Side-chain chemistry of a minibinder against a hemerythrin-like domain-containing protein

The site on this target, a hemerythrin-like domain-containing protein from Gammaproteobacteria, posed a problem of mixed chemistry. Its largely helical surface placed valines, leucines and a tyrosine beside hydroxyl groups and acidic side chains. A binder had to cover the oily parts without taking water away from polar groups and leaving them unpaired.

Target sequence: MISFNELNAQNDKITELSNVLSYLIDDRAVCDTSVTCELFFDYVDRVRMHLDVEERELYQALLSHKDNKVCNTARMFLSGSGEIKRVFSQYLKRWCKNKELRIKDHAQFVKETREMFELVLRRIEDEVERLYPTVRDVNQGWGATA

Starting minibinder, 69 residues: MTPEQRRQRIALAMLLVKLLQARKHPEKVTEEQKEEAKRRYKEVMSFLTDPFERKVLKELYEEVMRILS

Predicted structure:
């Protein structure tokens, strides 16, 4: 049911937000604005929703596929999704309380936030290069719809 | 602030940062984009009262206009 155009639009928005946020968090005063905070939690929500959509829509056909290469690709991306969610959970415990940023060490916050952006951007690249082509091939070969 | 005003200031901030990021290729920025930035800035500054956000958006806008002019 979900189209690759929609998945790519989600990834484009996440990428856009990470690039904008990388600029906004650099200066402490800018980082402390409610604009930055609202964009930050929009980014977090969009990443979680994107991973949840993929888990609901993409992996069942792959995990039931007879070719072990297809199944192993699905397992790898599911494991990666779980890792990202765990990293997000731990990161939010350090830097957030009650849906607000609580930044005691701005330099460390910027470092960890950019590391998290890199993790997500690498995942998006892997989705486009490996996951989505695998899903497309399975759907075309099986005639299945999600 | 109304939900529409909240969205408008967010859209302005995103546009201004994106235009700053285009500074390496300013010739690819259209006059329509420059006029959109001016229009959005004028509207947002007419309702925005938070001094920190006003300062941030003003500095972003001035830097964008300096680079693109």
């Amino acid at each position: 049911m979900i189209s690759f155009n929609e998945l790519n639009a989600q990834n484009d928005k996440i990428t856009e937000l990470s690039n904008v946020l990388s600029y906004l968090i650099d200066d402490r005063a800018v980082c402390d604005t409610s604009v930055t905070c609202e964009l930050f939690f929009d980014y977090v929500d969009r990443v979680r929703m994107h991973l949840d959509v993929e888990e609901r829509e993409l992996y069942q056909a792959l995990l039931s596929h007879k070719d072990n290469k297809v199944c192993n690709t699905a397992r790898m991306f599911l494991s990666g999704s779980g890792e990202i969610k765990r990293v997000f959970s731990q990161y939010l415990k350090r830097w957030c309380k009650n849906k607000e940023l609580r930044i005691k060490d701005h330099a460390q916050f910027v470092k960890e936030t950019r590391e998290m952006f890199e993790l997500v951007l690498r995942r998006i690249e892997d989705e486009v290069e490996r996951l989505y082509p695998t899903v497309r091939d399975v759907n075309q070969g099986w005639g299945a719809t999600a | 602030m109304t939900p529409e005003q909240r969205r408008q200031r967010i859209a302005l901030a995103m546009l201004l940062v994106k235009l700053l990021q285009a500074r390496k290729h300013p010739e690819k920025v259209t006059e329509e984009q420059k006029e959109e930035a001016k229009r959005r800035y004028k509207e947002v500054m007419s309702f925005l009262t938070d001094p920190f956000e006003r300062k941030v958006l003003k500095e972003l806008y001035e830097e964008v206009m300096r680079i693109l002019s």

All structures and changes in binding described here were computed, and none was measured. A script chose each mutation and applied it to the running best, initially the starting design, which met the target through its first and third helices.

The first variant carried Met14→Arg in the binder's first helix, where methionine lay against target Glu16, Leu17, Val20 and Leu39. Predicted binding was much weaker. No reliable bound arrangement emerged, possibly because a charged group was costly to bury among mostly nonpolar neighbours, even with a glutamate nearby.

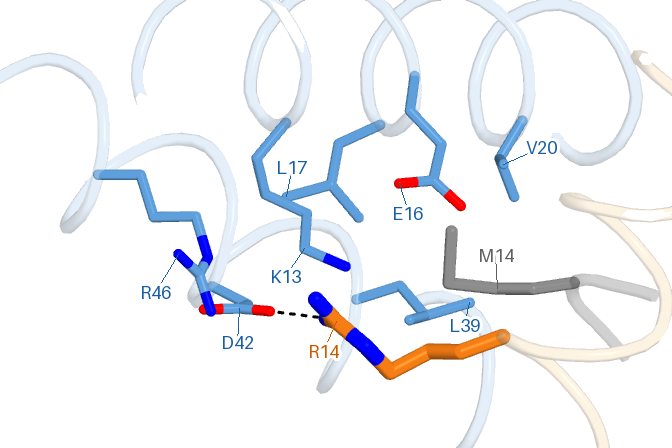
Binder Met14→Arg, with the old side chain in gray, the new one in orange, and target residues including Glu16, Leu17, Val20 and Leu39 in blue. Here and below, any dashes link polar atoms that lie close in one sampled model; a bond that most other predictions lack is treated as absent in the text.

Val17→Met changed a first-helix residue that nestled against target Val20, Tyr23 and Leu24. The result was a large predicted loss, and the binder could not be placed with confidence. The space among these residues may have been too shallow for a longer side chain.

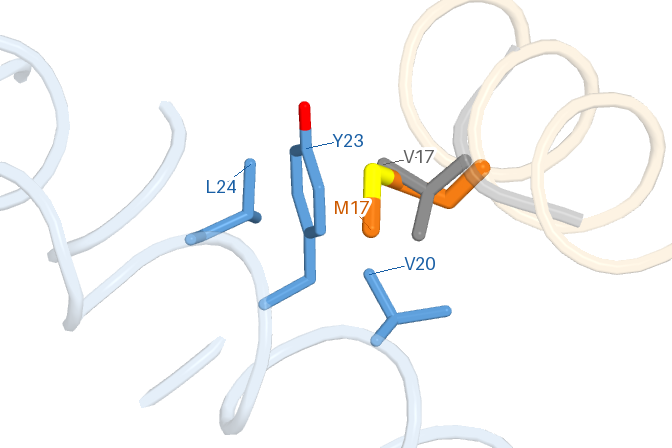
Binder Val17→Met, overlaid on the earlier design's pose, with target Val20, Tyr23 and Leu24.

Met14→Gln put a neutral amide where the binder's methionine met target Glu16, Leu17, Val20 and Leu39. The predicted effect was strongly negative, again with no dependable complex. Since glutamine is close to methionine in size, polarity seemed a likelier problem at this position than charge or bulk alone.

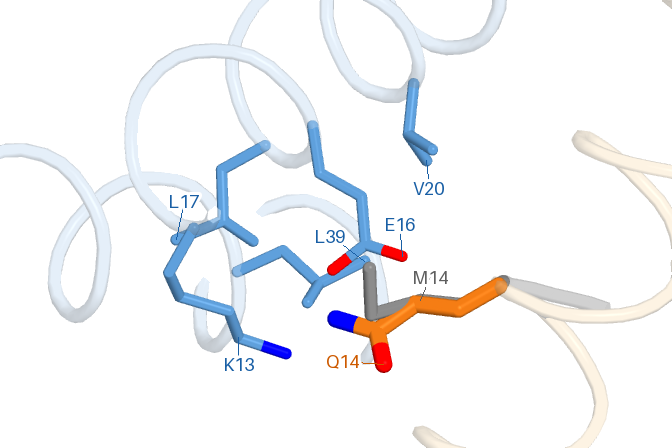
Binder Met14→Gln, overlaid on the earlier design's pose, near target Glu16, Leu17, Val20 and Leu39.

In the binder's third helix, Val56→Gln replaced a side chain resting on target Val30 and Thr33. This mutation was expected to reduce affinity greatly. Its contacts could not be assigned reliably, but an amide was probably a poor cover for the methyl groups of those target residues.

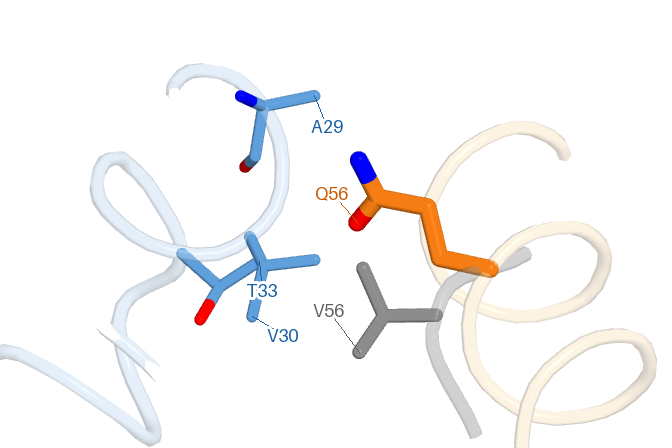
Binder Val56→Gln, superimposed on the earlier design's pose, with target Ala29, Val30 and Thr33.

Glu53→Gln altered a third-helix glutamate that leaned on target Thr33 and hydrogen-bonded to the Ser34 side chain and the backbone of Ser34 and Val35. Predicted binding fell sharply, leaving the binder's placement uncertain. Backbone NH groups at the start of a helix suit a carboxylate, and glutamine, which lacks the charge and swaps an acceptor for a donor, likely matched them less well.

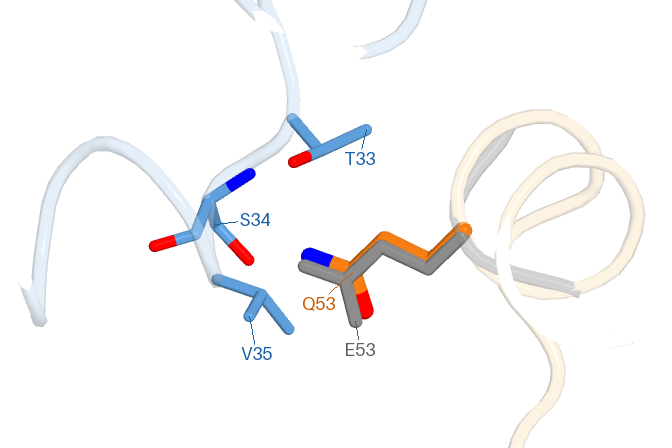
Binder Glu53→Gln, superimposed on the earlier design's pose, with target Thr33, Ser34 and Val35.

Val17→Ile added one carbon to the binder valine that touched target Val20, Tyr23 and Leu24. Predicted binding was weaker. Isoleucine kept the same partners and cost less than methionine had, suggesting a close fit in which even a little extra bulk was unwelcome.

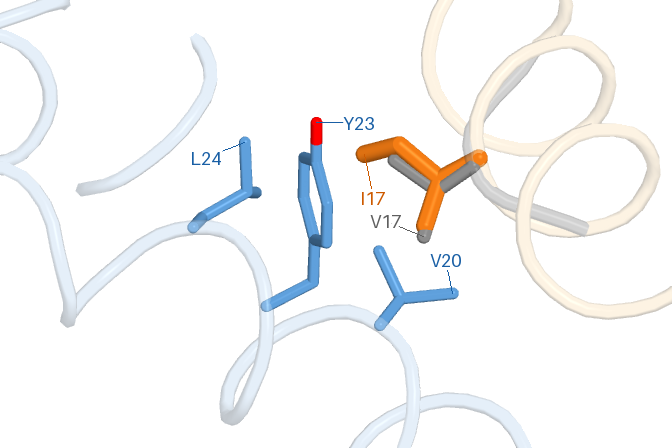
Binder Val17→Ile beside target Val20, Tyr23 and Leu24.

Val56→Tyr introduced an aromatic ring where the binder met target Val30 and Thr33. Predicted binding was about the same, so the starting design remained the running best. Tyrosine retained only the Val30 contact, and binder Glu53 lost its hydrogen bond to the target Ser34 backbone. The ring perhaps supplied nonpolar surface that glutamine could not.

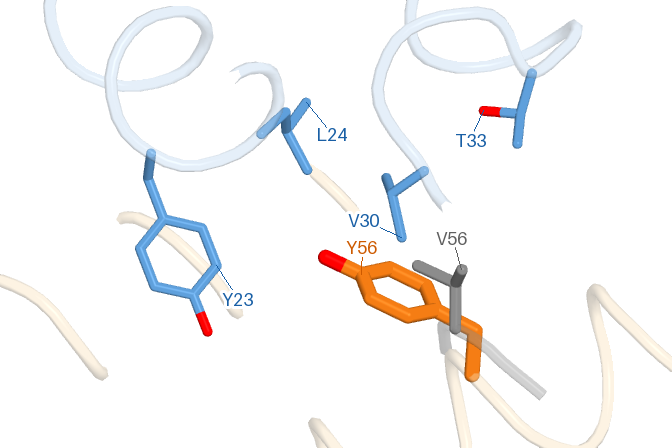
Binder Val56→Tyr with target Tyr23, Leu24, Val30 and Thr33.

Leu60→Met exchanged a branched third-helix side chain, in contact with target Tyr23, for an unbranched one. A large predicted gain followed, and this variant became the running best. Methionine only grazed target Leu24, so the contacts did not explain the gain.

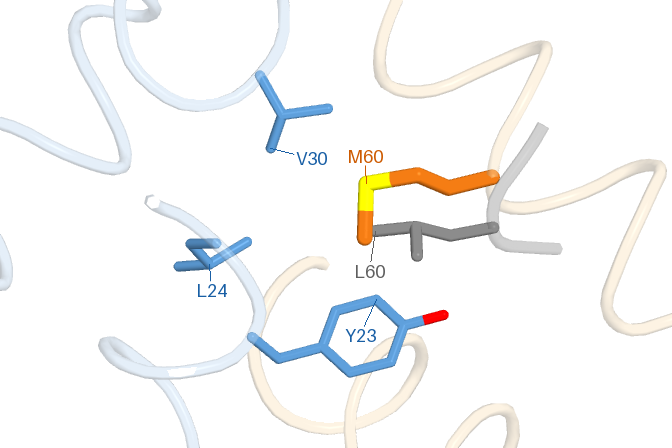
Binder Leu60→Met with target Tyr23, Leu24 and Val30.

Lys55→Arg, made with Met60 in place, changed a third-helix residue that had no persistent contact with the target. The predicted effect was neutral, and the mutation was not kept. Arginine also stayed clear of the target, so an exchange that preserved the charge presumably had little to act on.

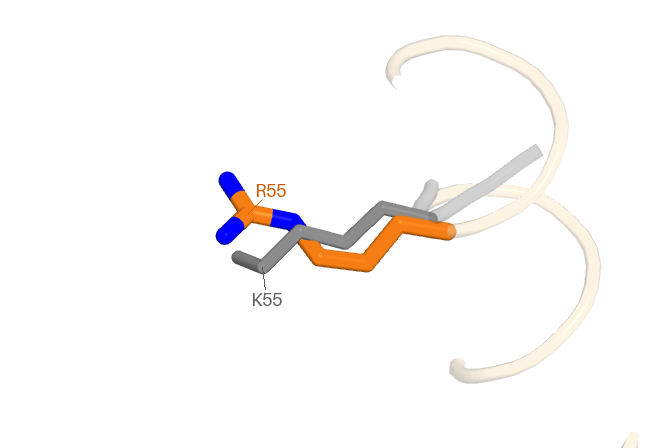
Binder Lys55→Arg, with no target residue near enough to draw.

Arg9→Lys altered a first-helix residue that hydrogen-bonded to target Ser34, lay against Val35 and formed a salt bridge with Glu38. The predicted loss was large. Lysine kept the Ser34 and Val35 contacts but not the salt bridge, and binder Glu53 lost its packing against target Val35. Pairing with Glu38 apparently depended on arginine's longer reach or broad guanidinium group as well as its charge.

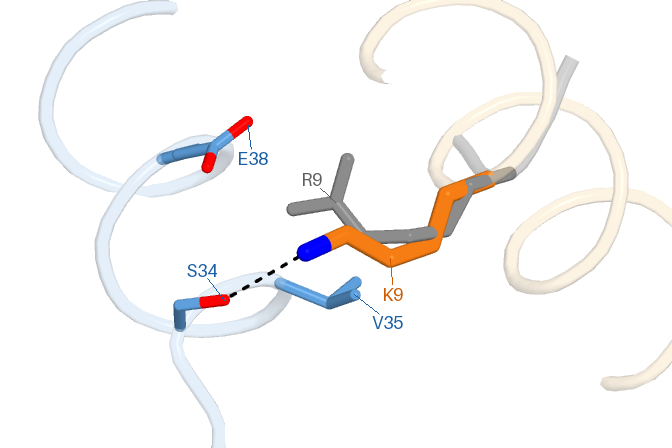
Binder Arg9→Lys with target Ser34, Val35 and Glu38.

Ala37→Val enlarged a residue in the binder's second helix that made no lasting contact with the target. It was expected to enhance affinity greatly, and it joined Met60 in the running best. Valine did not engage the target either, but the binder shifted. Binder Leu12, Leu16 and Leu20 gained contacts with target Val35, Val30 and Leu24, respectively. Meanwhile binder Ile10 left target Val35 and Leu39, and binder Arg9 gave up its hydrogen bond to target Ser34. The larger side chain may have adjusted the packing between the binder's helices, presenting a row of leucines to the target's nonpolar surface.

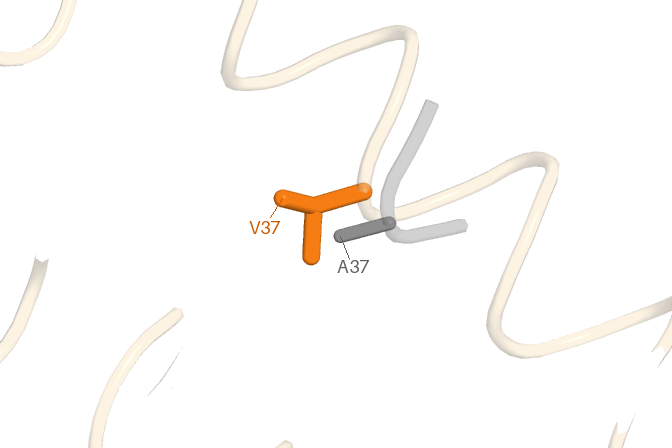
Binder Ala37→Val, with the old binder overlaid on the new pose and no target residue near enough to draw.

Phe52→Ile removed a third-helix ring that rested on target Asp32 and Thr33. Predicted binding hardly changed, and the running best stood. Isoleucine made no consistent target contact, which suggested that the ring's contacts with this polar edge contributed little.

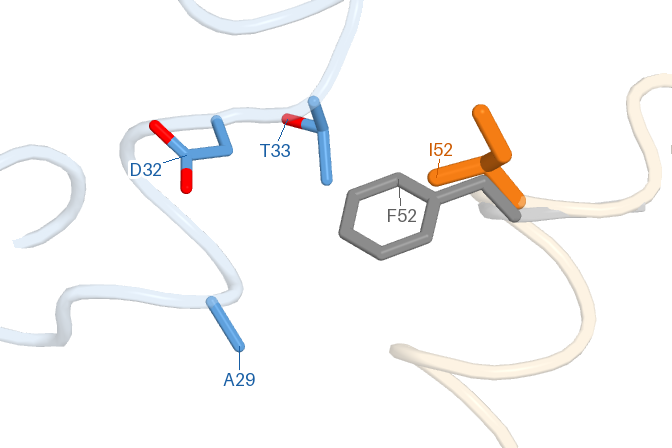
Binder Phe52→Ile with target Ala29, Asp32 and Thr33.

Gln21→Leu replaced a first-helix amide that, in the running best, lay against target Tyr23. There was no appreciable predicted gain or loss, and glutamine was retained. Leucine touched the same tyrosine, so this contact seemed to accept either a polar or a nonpolar side chain.

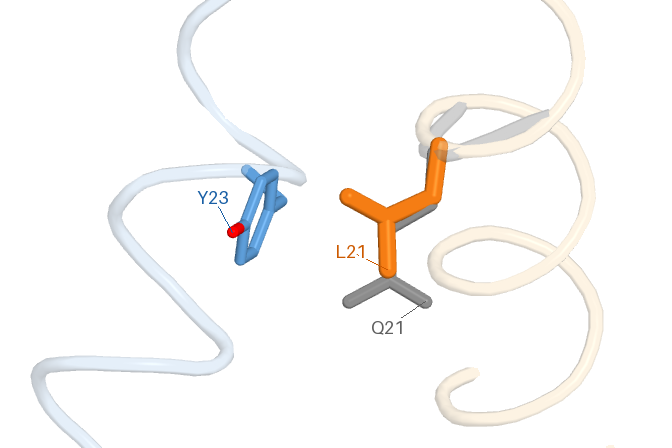
Binder Gln21→Leu beside target Tyr23.

Arg9→His changed the binder arginine that still touched target Val35 and paired with Glu38. Predicted binding was far weaker. Histidine kept the Val35 contact but lacked the salt bridge, and the binder moved. Its Ile10 settled against target Val35, Glu38 and Leu39, while its Leu12, Leu16 and Leu20 lost their recently acquired contacts. Histidine is short and mostly neutral, and as with lysine, the missing ion pair was a likely cause.

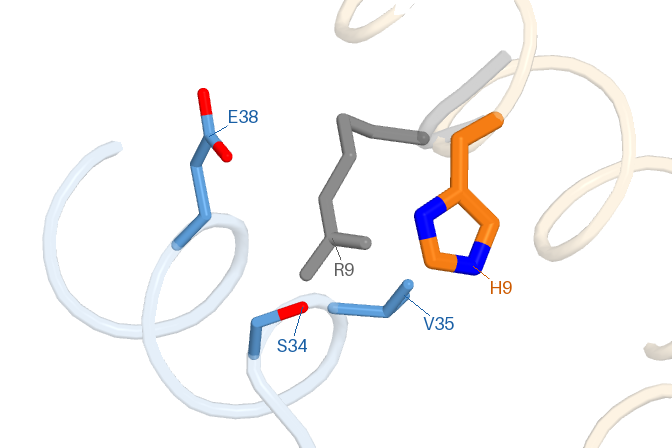
Binder Arg9→His with target Ser34, Val35 and Glu38.

Ala13→Leu added bulk at a first-helix position that lightly brushed target Leu24, Val35 and Leu39. The variant showed a large predicted loss. Leucine pressed against target Leu24 and Val35, and binder Met14 picked up target Glu16, Leu17 and Leu39. However, binder Leu12, Leu16 and Leu20 parted from target Val35, Val30 and Leu24. The larger residue may have acted as a wedge where alanine had let the helix lie close.

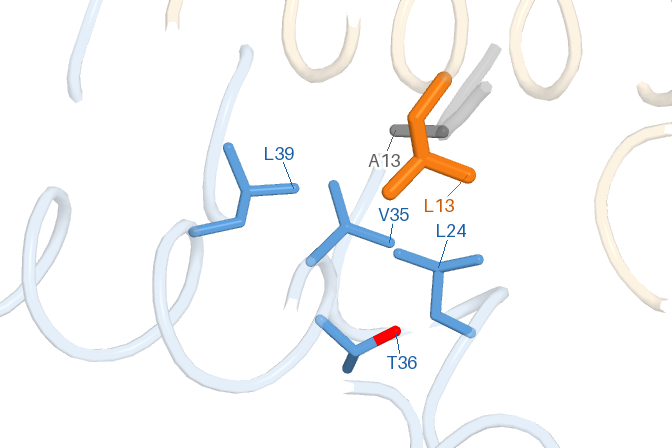
Binder Ala13→Leu with target Leu24, Val35, Thr36 and Leu39.

Met60→Leu restored the binder's original residue at a position where methionine had come to rest on target Val30. Predicted binding was essentially unchanged, and methionine stayed. Leucine only skimmed Val30, while binder Leu16 gained a contact with target Leu24. Methionine's earlier advantage therefore appeared to depend on context, perhaps fading once Val37 was present and the binder had shifted.

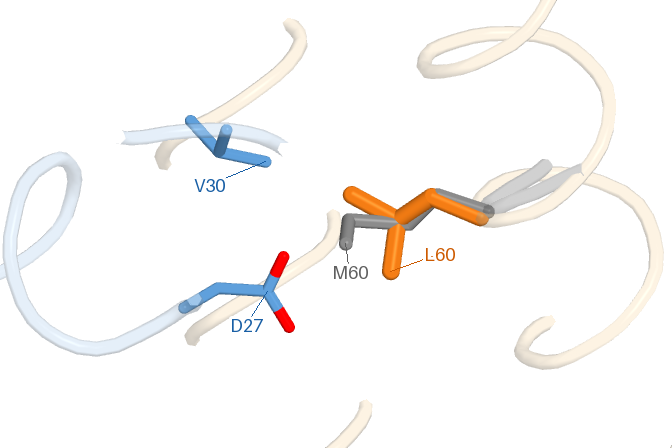
Binder Met60→Leu with target Asp27 and Val30.

Phe52→Asn put a small amide in place of the binder ring lying on target Asp32 and Thr33. The predicted effect was negative. Asparagine made only glancing contact with target Ala29 and Thr33. Binder Ile10, Ala13 and Met14 gained contacts with target Leu39, Val35 and Glu16, respectively, while the binder's leucine row lost those with Val35, Val30 and Leu24. Because isoleucine had been tolerated, removal of the ring was an unlikely explanation, and asparagine's low preference for helices may have mattered more.

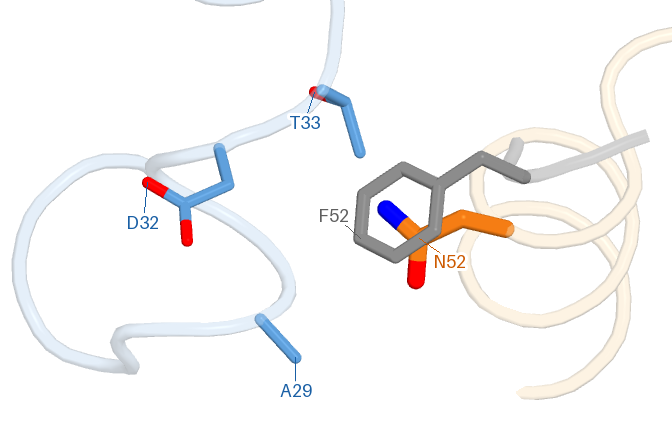
Binder Phe52→Asn with target Ala29, Asp32 and Thr33.

Phe52→Arg placed a positive charge where the same ring met target Asp32 and Thr33. Predicted affinity stayed about level, and phenylalanine was kept. Arginine formed no stable target contact, even with the aspartate. Like isoleucine, it suits a helix better than asparagine does, which fitted a mainly structural role for this position.

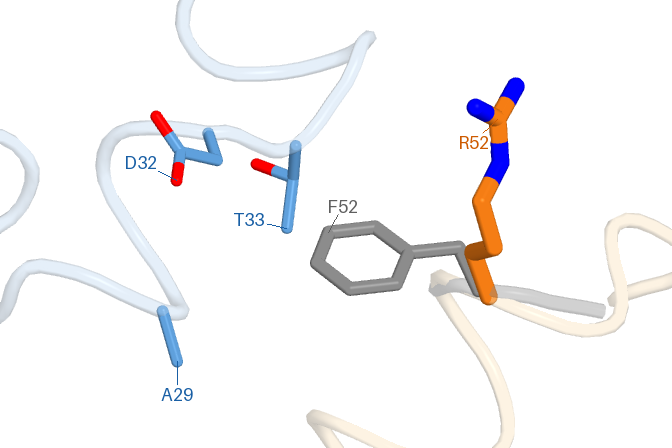
Binder Phe52→Arg with target Ala29, Asp32 and Thr33.

The best design overall carried Ala37→Val + Leu60→Met. Its predicted binding was much stronger than that of the starting design, and its interface was modelled with confidence.

Final sequence: MTPEQRRQRIALAMLLVKLLQARKHPEKVTEEQKEEVKRRYKEVMSFLTDPFERKVLKEMYEEVMRILS

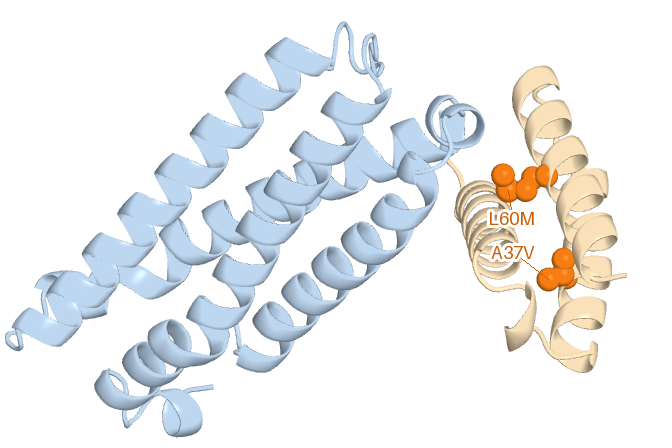
The whole final complex, with the target in pale blue, the binder in pale orange, and the side chains changed by Ala37→Val + Leu60→Met as orange spheres.

Taken together, the predictions favored a closely fitted nonpolar face with two specific charged anchors. One was binder Arg9, paired with target Glu38, for which neither lysine nor histidine could substitute. The other was binder Glu53, hydrogen-bonded to the backbone of target Ser34 and Val35, where even glutamine was a poor replacement. In the nonpolar face, binder Val17 sat against target Val20, Tyr23 and Leu24, while binder Leu12, Leu16 and Leu20 covered target Val35, Val30 and Leu24. Those leucine contacts arrived with Val37, outside the interface. Binder position 56 favored nonpolar surface against target Val30, from valine or tyrosine, and position 60 accepted methionine or leucine once Val37 was present. Binder Arg23 also paired with target Asp27, though its contribution was not tested.

The predictions disfavored extra bulk at binder positions 13 and 17, glutamine at 56 and asparagine at 52. They also disfavored polar or charged replacements for Met14, although these were tried only before the binder shifted and that residue ceased to be a main contact. The room for variation lay at binder positions 21 and 55, and at 52 with isoleucine or arginine.